Q: An isoleucine in a strand, flanked by another isoleucine and an asparagine, marks this site on the WYL domain-containing protein from Vibrio xiamenensis.

The target reads: MIHSIHAKTKLLITYSDQERGKIATCECAPLDVTEYTEGNKLKIGYQFWNYDGIGRGEVLYIHPKQILAIINKNEQFCPSEFVDWIPNWILPRDWGIYS

The starting minibinder, our first incumbent, reads: SLEEERKRIILEALVHIARTIGREQGKDPDALIAKLRKAVEDGESNETYIALLSAHFGNKYTFLFLFN

Modelled complex:
Amino acid sequence: MIHSIHAKTKLLITYSDQERGKIATCECAPLDVTEYTEGNKLKIGYQFWNYDGIGRGEVLYIHPKQILAIINKNEQFCPSEFVDWIPNWILPRDWGIYS
Amino acid sequence: SLEEERKRIILEALVHIARTIGREQGKDPDALIAKLRKAVEDGESNETYIALLSAHFGNKYTFLFLFN
């Protein structure tokens, strides 16, 4: 995942979709690793931009334990396809004006 | 059993992958899915699943499976 952020490489992510109780696959761009609080526990999640599938055009938040497969498509994305805010990334990257 | 449930999860994930890539490439995944089903039932390795997927779709993908 971190390598694909730097390389700007599209992924297919197969994961357990706990909201729907089923397995899903989406085409995505890796965005970041986040820390968040669930109750009183600090947890780590992965963020992806979802190009296709359930929740298309949204940021997908996935816990690492939900991930069943990561597939590198060897196809690049451009951050301008979806970044329309001033980002504050946890993981540093060289995405030009979208860094 | 726990092993049978694990195999069901693995196969469901592999089927989703095969169908997704099949739609992207315009290729019918059904023959591949049949091979994947047999491989999962036989307790084959991730390397076997990668080989079957690559033979059907080509070697342009890098697969990382996290089936546990």

How do they meet?

A: That residue, target Ile71, touches both the binder's first helix and a short binder strand, which pairs with the backbone of target Ile70 and Asn72. All structures and outcomes here are computed, without experimental confirmation.

Q: What does the first step, binder swaps A13G+E24R+L64A+L66F, do to binding?

A: Ala13 grazes target Ile23, Glu24 pairs with target Lys73, and the leucines cover target Ile67, Leu68 and Ile70. Predicted binding falls sharply. Arg24 gains salt bridges to target Glu27 and Asp52, but sits near positive Lys73. Ala64 loses its packing, and glycine may loosen the helix.

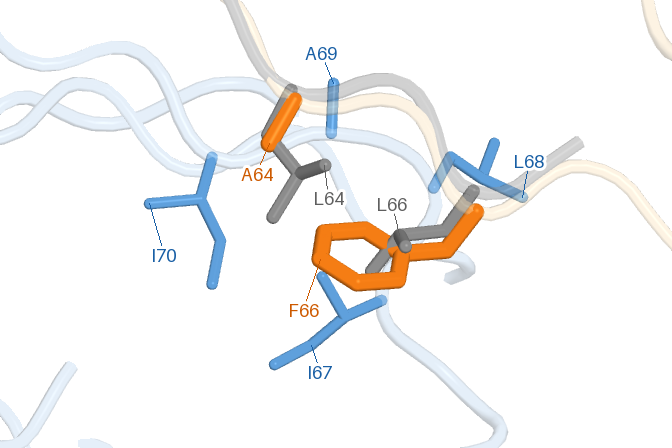
L66F and L64A beside target Ile67 to Ile70, with old side chains gray, new ones orange and target residues blue. The close-ups each come from a single predicted structure, whose polar contacts are dashed; the text goes by what most predictions agree on, which may be fewer bonds.

Q: Does A13S+F67I leave affinity intact?

A: Ala13 brushes target Leu68, and Phe67 rests against it. Predicted affinity drops. Ile67 of the binder takes over Leu66's backbone hydrogen bond to target Leu68, and Leu66 loses its packing, suggesting that the tail slips out of register.

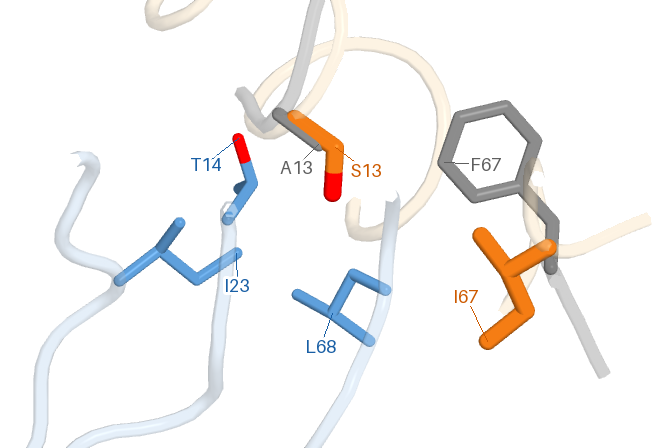
A13S and F67I near target Thr14, Ile23 and Leu68.

Q: How does I17Y+T20N+E24V+Y61L rank against the incumbent?

A: Ile17 and Tyr61 share target Ile71, Thr20 meets target Leu12 and Thr25, and Glu24 bridges to target Lys73. The variant is predicted far below, with no reliable placement. Tyrosine may be too bulky at 17.

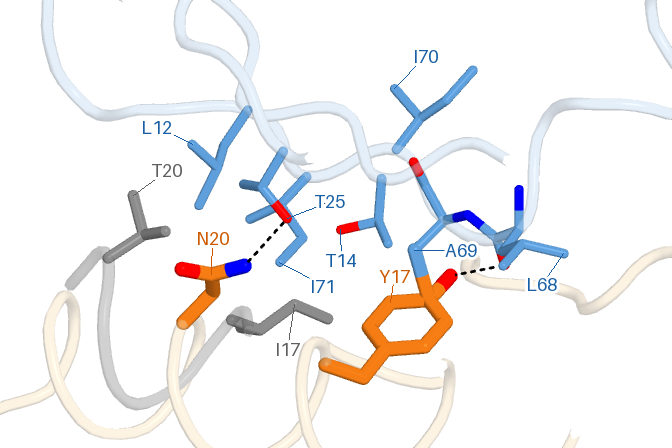
I17Y and T20N amid target Leu12, Thr14, Thr25 and Ile71.

Q: What follows from T62N+L64Q+F65W+L66M?

A: The original residues run along the target from Ile67 to Asn72. Modelled binding is greatly reduced. The arrangement becomes too uncertain to blame any one swap.

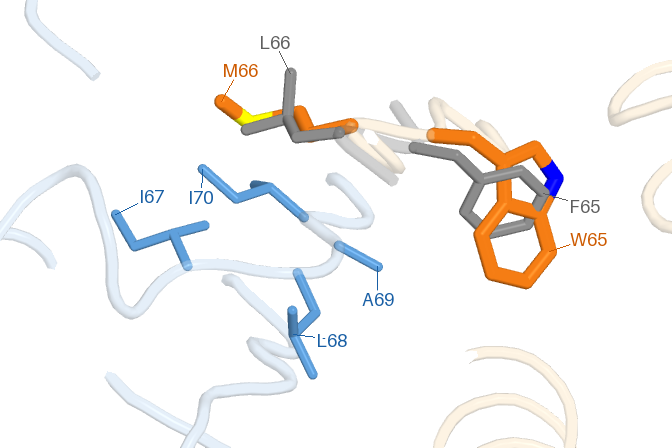
L66M and F65W along target Ile67 to Ile70.

Q: Does affinity hold with A13V+I17E?

A: Ala13 lies lightly against target Thr14, while Ile17 presses on target Thr14 and Ile71. Expected affinity plunges. No dependable complex emerges, plausibly because burying a charge against a nonpolar patch is costly.

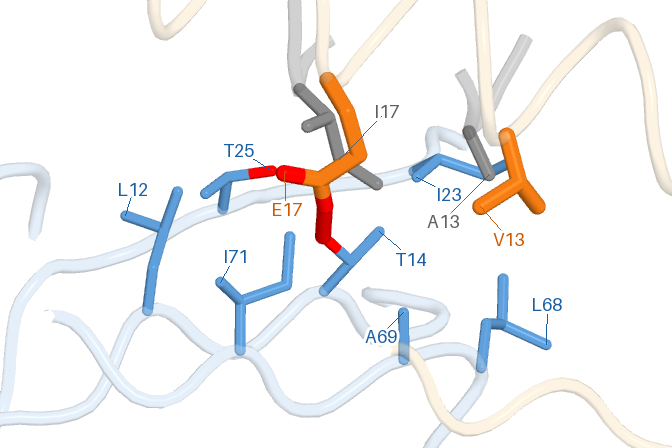
I17E and A13V facing target Thr14, Ile23 and Ile71.

Q: Where does E12F+T20D+K60N+L66W stand?

A: The old residues contact target Ile23, Leu12, Asn74 and Leu68, respectively. The prediction puts it far below the incumbent. Its docking is unresolved, though aspartate beside greasy target Leu12 could contribute.

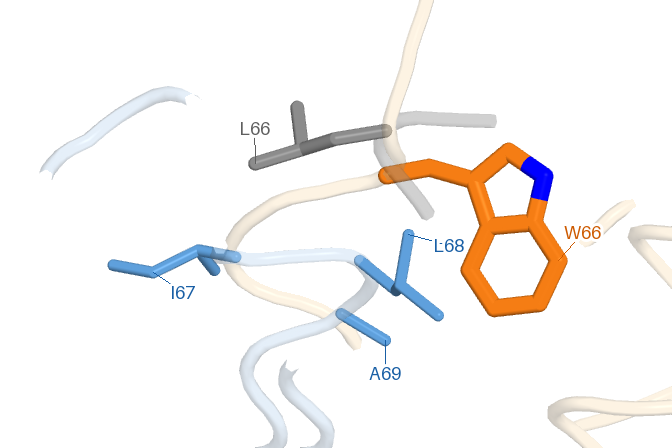
L66W beside target Ile67, Leu68 and Ala69.

Q: What is the effect of L2F+S54K+N59D+L64Q?

A: Only Leu64 has a steady partner, target Ile70. Predicted binding improves, making this the incumbent. Gln64 gives up packing but keeps the backbone bond. Lys60 gains a salt bridge to target Glu75, and Thr62 a hydrogen bond to target Asn74. Those polar links may explain the gain, but no swap can be singled out.

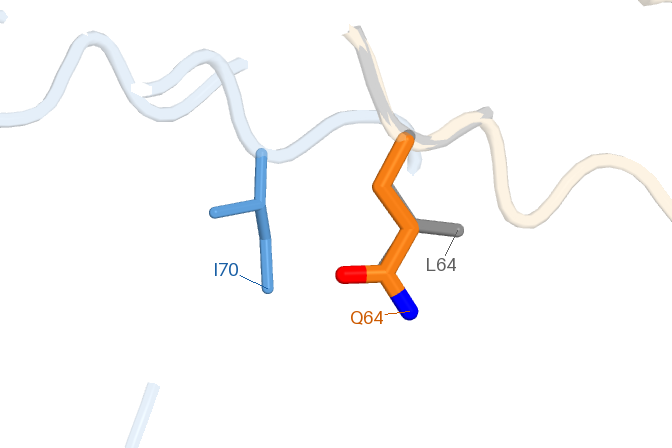
L64Q next to target Ile70.

Q: Is affinity preserved by I17L+T20R+F63M+F65H?

A: Ile17 and Phe63 lean on target Ile71, Thr20 on target Leu12, and Phe65 on target Ala69. Computed affinity falls steeply. The binder has no trustworthy position, perhaps because its nonpolar face is reshaped.

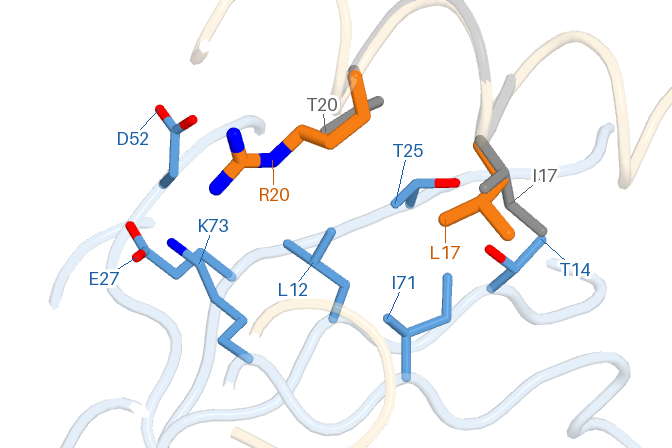
I17L and T20R overlaid on the earlier pose, near target Leu12 and Ile71.

Q: How does E24R+F63M+Q64R+L66V compare?

A: Glu24 pairs with target Lys73, Phe63 covers target Ile71, and Gln64 and Leu66 bond to the target's backbone. It ranks far lower in predicted binding. With the geometry unsettled, contacts cannot say why.

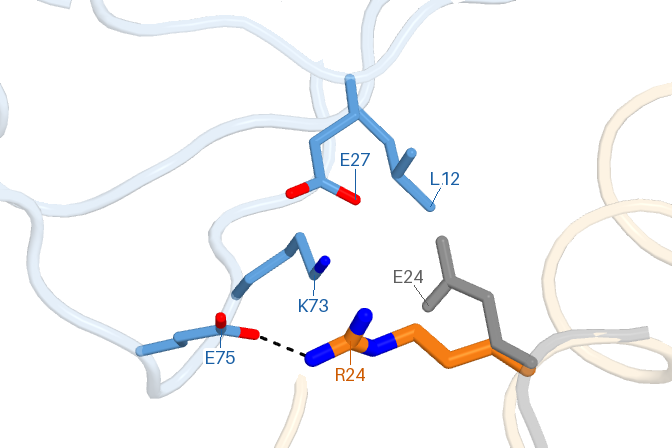
E24R among target Leu12, Glu27, Lys73 and Glu75.

Q: What happens with A13I+I17Q+T20A+Y61D?

A: Ala13 skims target Ile23, Thr20 meets target Leu12, and Ile17 and Tyr61 touch target Ile71. Expected binding is much weaker, with no clear docking. Polar replacements probably suit that isoleucine poorly.

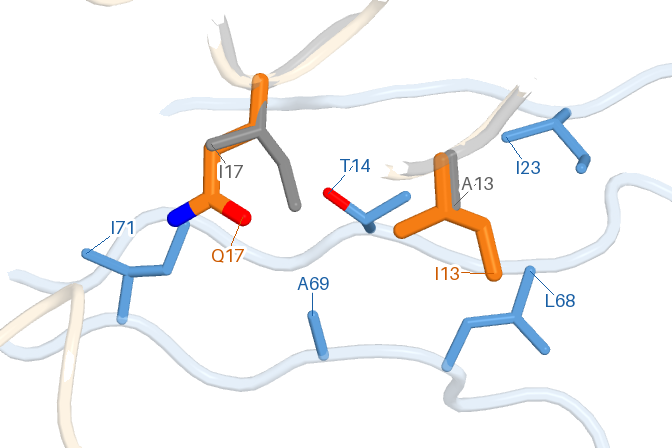
I17Q and A13I overlaid on the earlier pose, near target Ile23 and Ile71.

Q: Does I9M+E24W+Y61V+T62H maintain affinity?

A: Ile9 touches target Leu68, Glu24 and Tyr61 meet target Lys73, and Thr62 bonds to target Asn74. Predicted affinity drops heavily. Met9 keeps its contact and Trp24 lies on target Leu12 and Glu27, but Val61 hardly reaches target Ile71. Losing Thr62's side-chain bond and the salt bridges to target Lys73 and Glu75 may add to the cost.

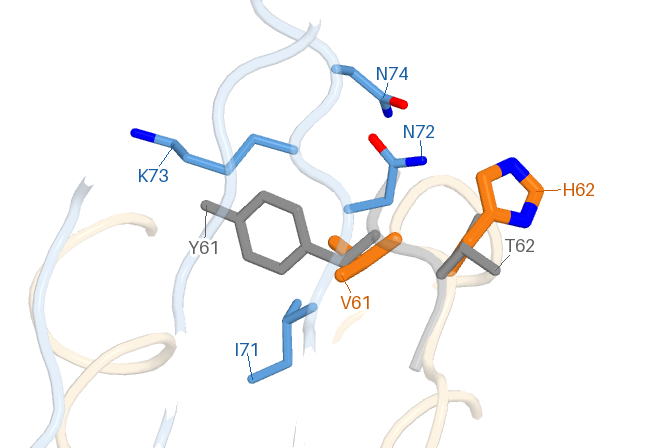
T62H and Y61V along target Ile71 to Asn74.

Q: Where does E24R+Y61M+F63R+Q64A rank?

A: Both aromatic rings contact target Ile71, with Glu24 at target Lys73 and Gln64 at target Ile70. It is modelled far below the incumbent and cannot be placed reliably. Removing both rings may strip important packing.

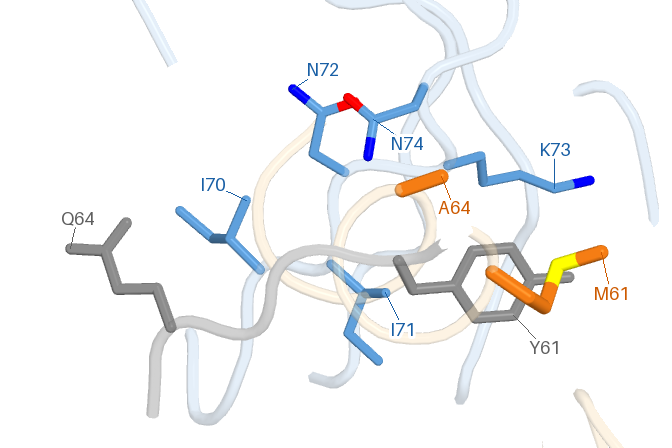
Y61M and Q64A overlaid on the earlier pose, along target Ile70 to Asn74.

Q: How does H16S+F65L affect binding?

A: His16 rests on target Ile23 and bonds to its backbone, while Phe65 covers target Ala69. Predicted binding strengthens, and this becomes the incumbent. Ser16 hydrogen-bonds to the backbone and side chain of target Thr25, Glu12 and Ala13 engage target Ile23 more closely, and Gln64 settles against target Ile70. Leu65 makes only glancing contact. Smaller side chains may let the binder seat better, though neither swap is tested alone.

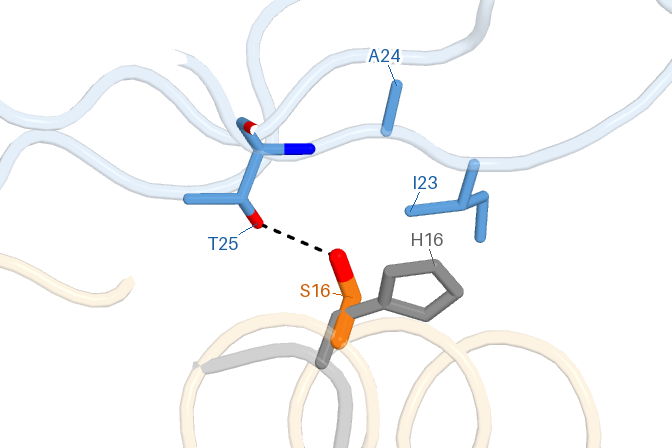
H16S beside target Ile23, Ala24 and Thr25.

Q: Does E24H+K60N leave affinity intact?

A: Glu24 and Lys60 form salt bridges with target Lys73 and Glu75. Predicted affinity is about the same, so the incumbent stays. Both bridges go, but His24 touches target Glu27 and hydrogen-bonds to target Asp52, possibly compensating.

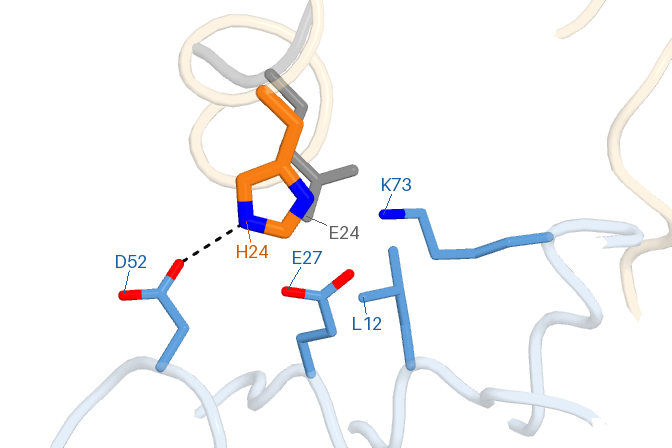
E24H among target Leu12, Glu27, Asp52 and Lys73.

Q: How does S16G+I17S+F63S+Q64E place?

A: Ser16 bonds to target Thr25, Ile17 and Phe63 cover target Ile71, and Gln64 meets target Ile70. Computed binding is far below the incumbent's. No firm arrangement appears, probably because serines cannot replace large nonpolar groups and glycine destabilises helices.

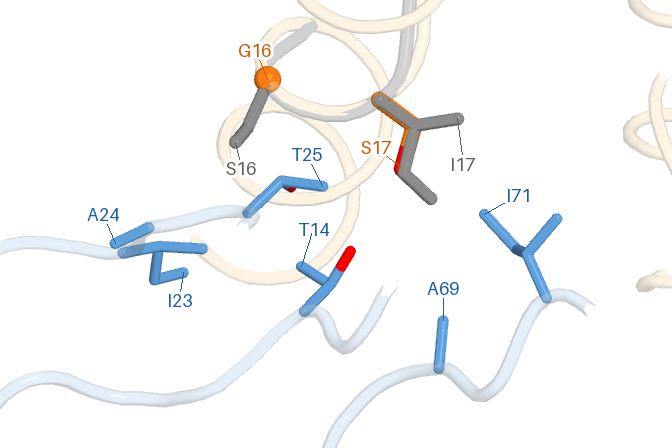
I17S and S16G overlaid on the earlier pose, near target Thr25 and Ile71.

Q: What does the step Q64I+L66I bring?

A: Gln64 contacts target Ile70, and Leu66 spans target Ile67, Leu68 and Ile70. Expected binding is essentially unaltered, and the incumbent remains. Both new residues keep the backbone bonds, which may matter more here than exact side-chain shape.

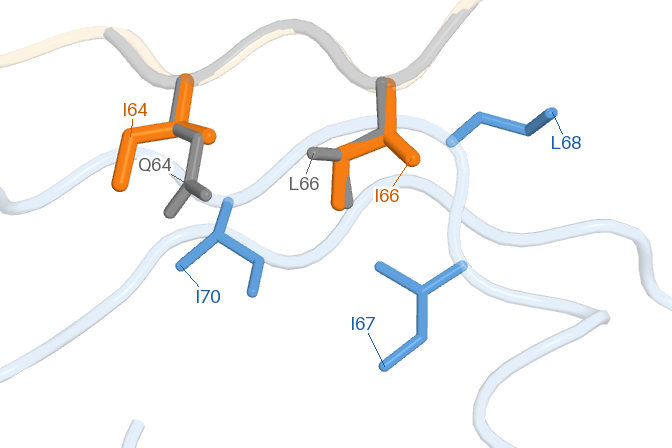
L66I and Q64I against target Ile67, Leu68 and Ile70.

Q: Does affinity hold with I21Y+E24N+F63V+F67W?

A: The originals meet target Leu12, Lys73, Ile71 and Leu68, respectively. Modelled affinity declines. Tyr21, Val63 and Trp67 all retain packing, but Asn24 forms no salt bridge and Gln64's side chain leaves target Ile70. Valine may also fill the ring's space poorly.

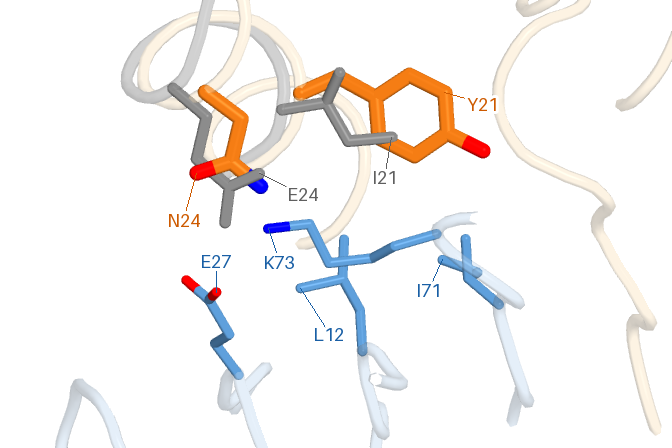
E24N and I21Y near target Leu12, Glu27, Ile71 and Lys73.

Q: How does E12D+D28N+Q64Y+L66N rank?

A: Glu12 holds target Ile23, Asp28 has no steady partner, and Gln64 and Leu66 touch target Ile70. It is predicted roughly level with the incumbent, which stays. Asp12 scarcely reaches its partner, but Tyr64 and Asn66 preserve the backbone pairing. Asn66 also bonds to the backbone of target Ile67, perhaps offsetting the loss.

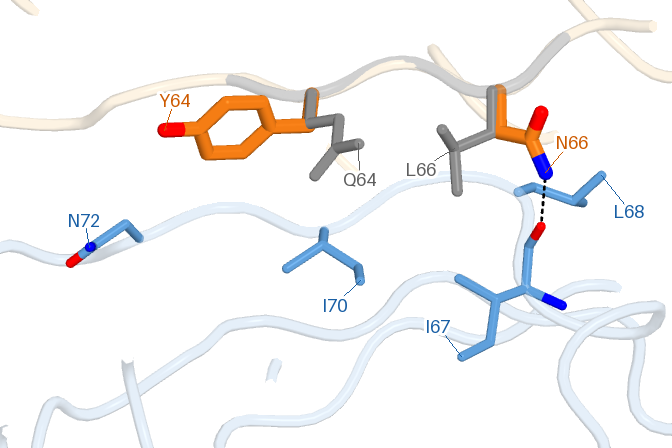
L66N and Q64Y beside target Ile67, Leu68, Ile70 and Asn72.

Q: What is the consequence of E12H+I21T?

A: Glu12 bonds to the backbone of target Ile23, and Ile21 rests on target Leu12. Predicted binding hardly changes, and neither swap is kept. His12 packs without that bond and Thr21 only grazes its partner, suggesting that both contacts are secondary.

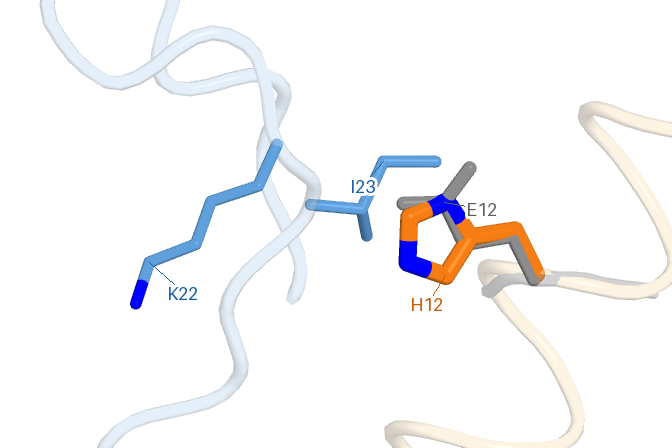
E12H near target Lys22 and Ile23.

Q: Which design is best overall?

A: The one carrying L2F+S54K+N59D+L64Q and H16S+F65L, predicted to bind far better than the start, with a confidently modelled interface.

Its sequence is: SFEEERKRIILEALVSIARTIGREQGKDPDALIAKLRKAVEDGESNETYIALLKAHFGDKYTFQLLFN

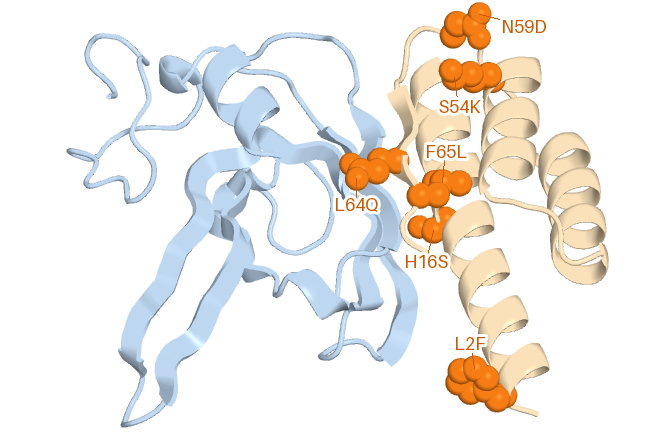
The final complex, with the target pale blue, the binder pale orange and side chains changed from the start as orange spheres.

Q: What does this target want from a binder?

A: The predictions favor backbone pairing from binder positions 62, 64 and 66 to target Asn72, Ile70 and Leu68, alongside nonpolar cover of target Ile71 by Ile17, Tyr61 and Phe63. On the helix, they favor small Ala13 against target Ile23, Ser16 bonding to target Thr25, and compact Thr20 over target Leu12. Binder positions 12, 21, 24, 60, 64 and 66 tolerate some variety.

They disfavor polar or charged replacements around target Ile71. Every variant altering binder position 13, 17, 20, 61 or 63 fares worse, although always with other swaps present, so the advice is to preserve that face as a whole.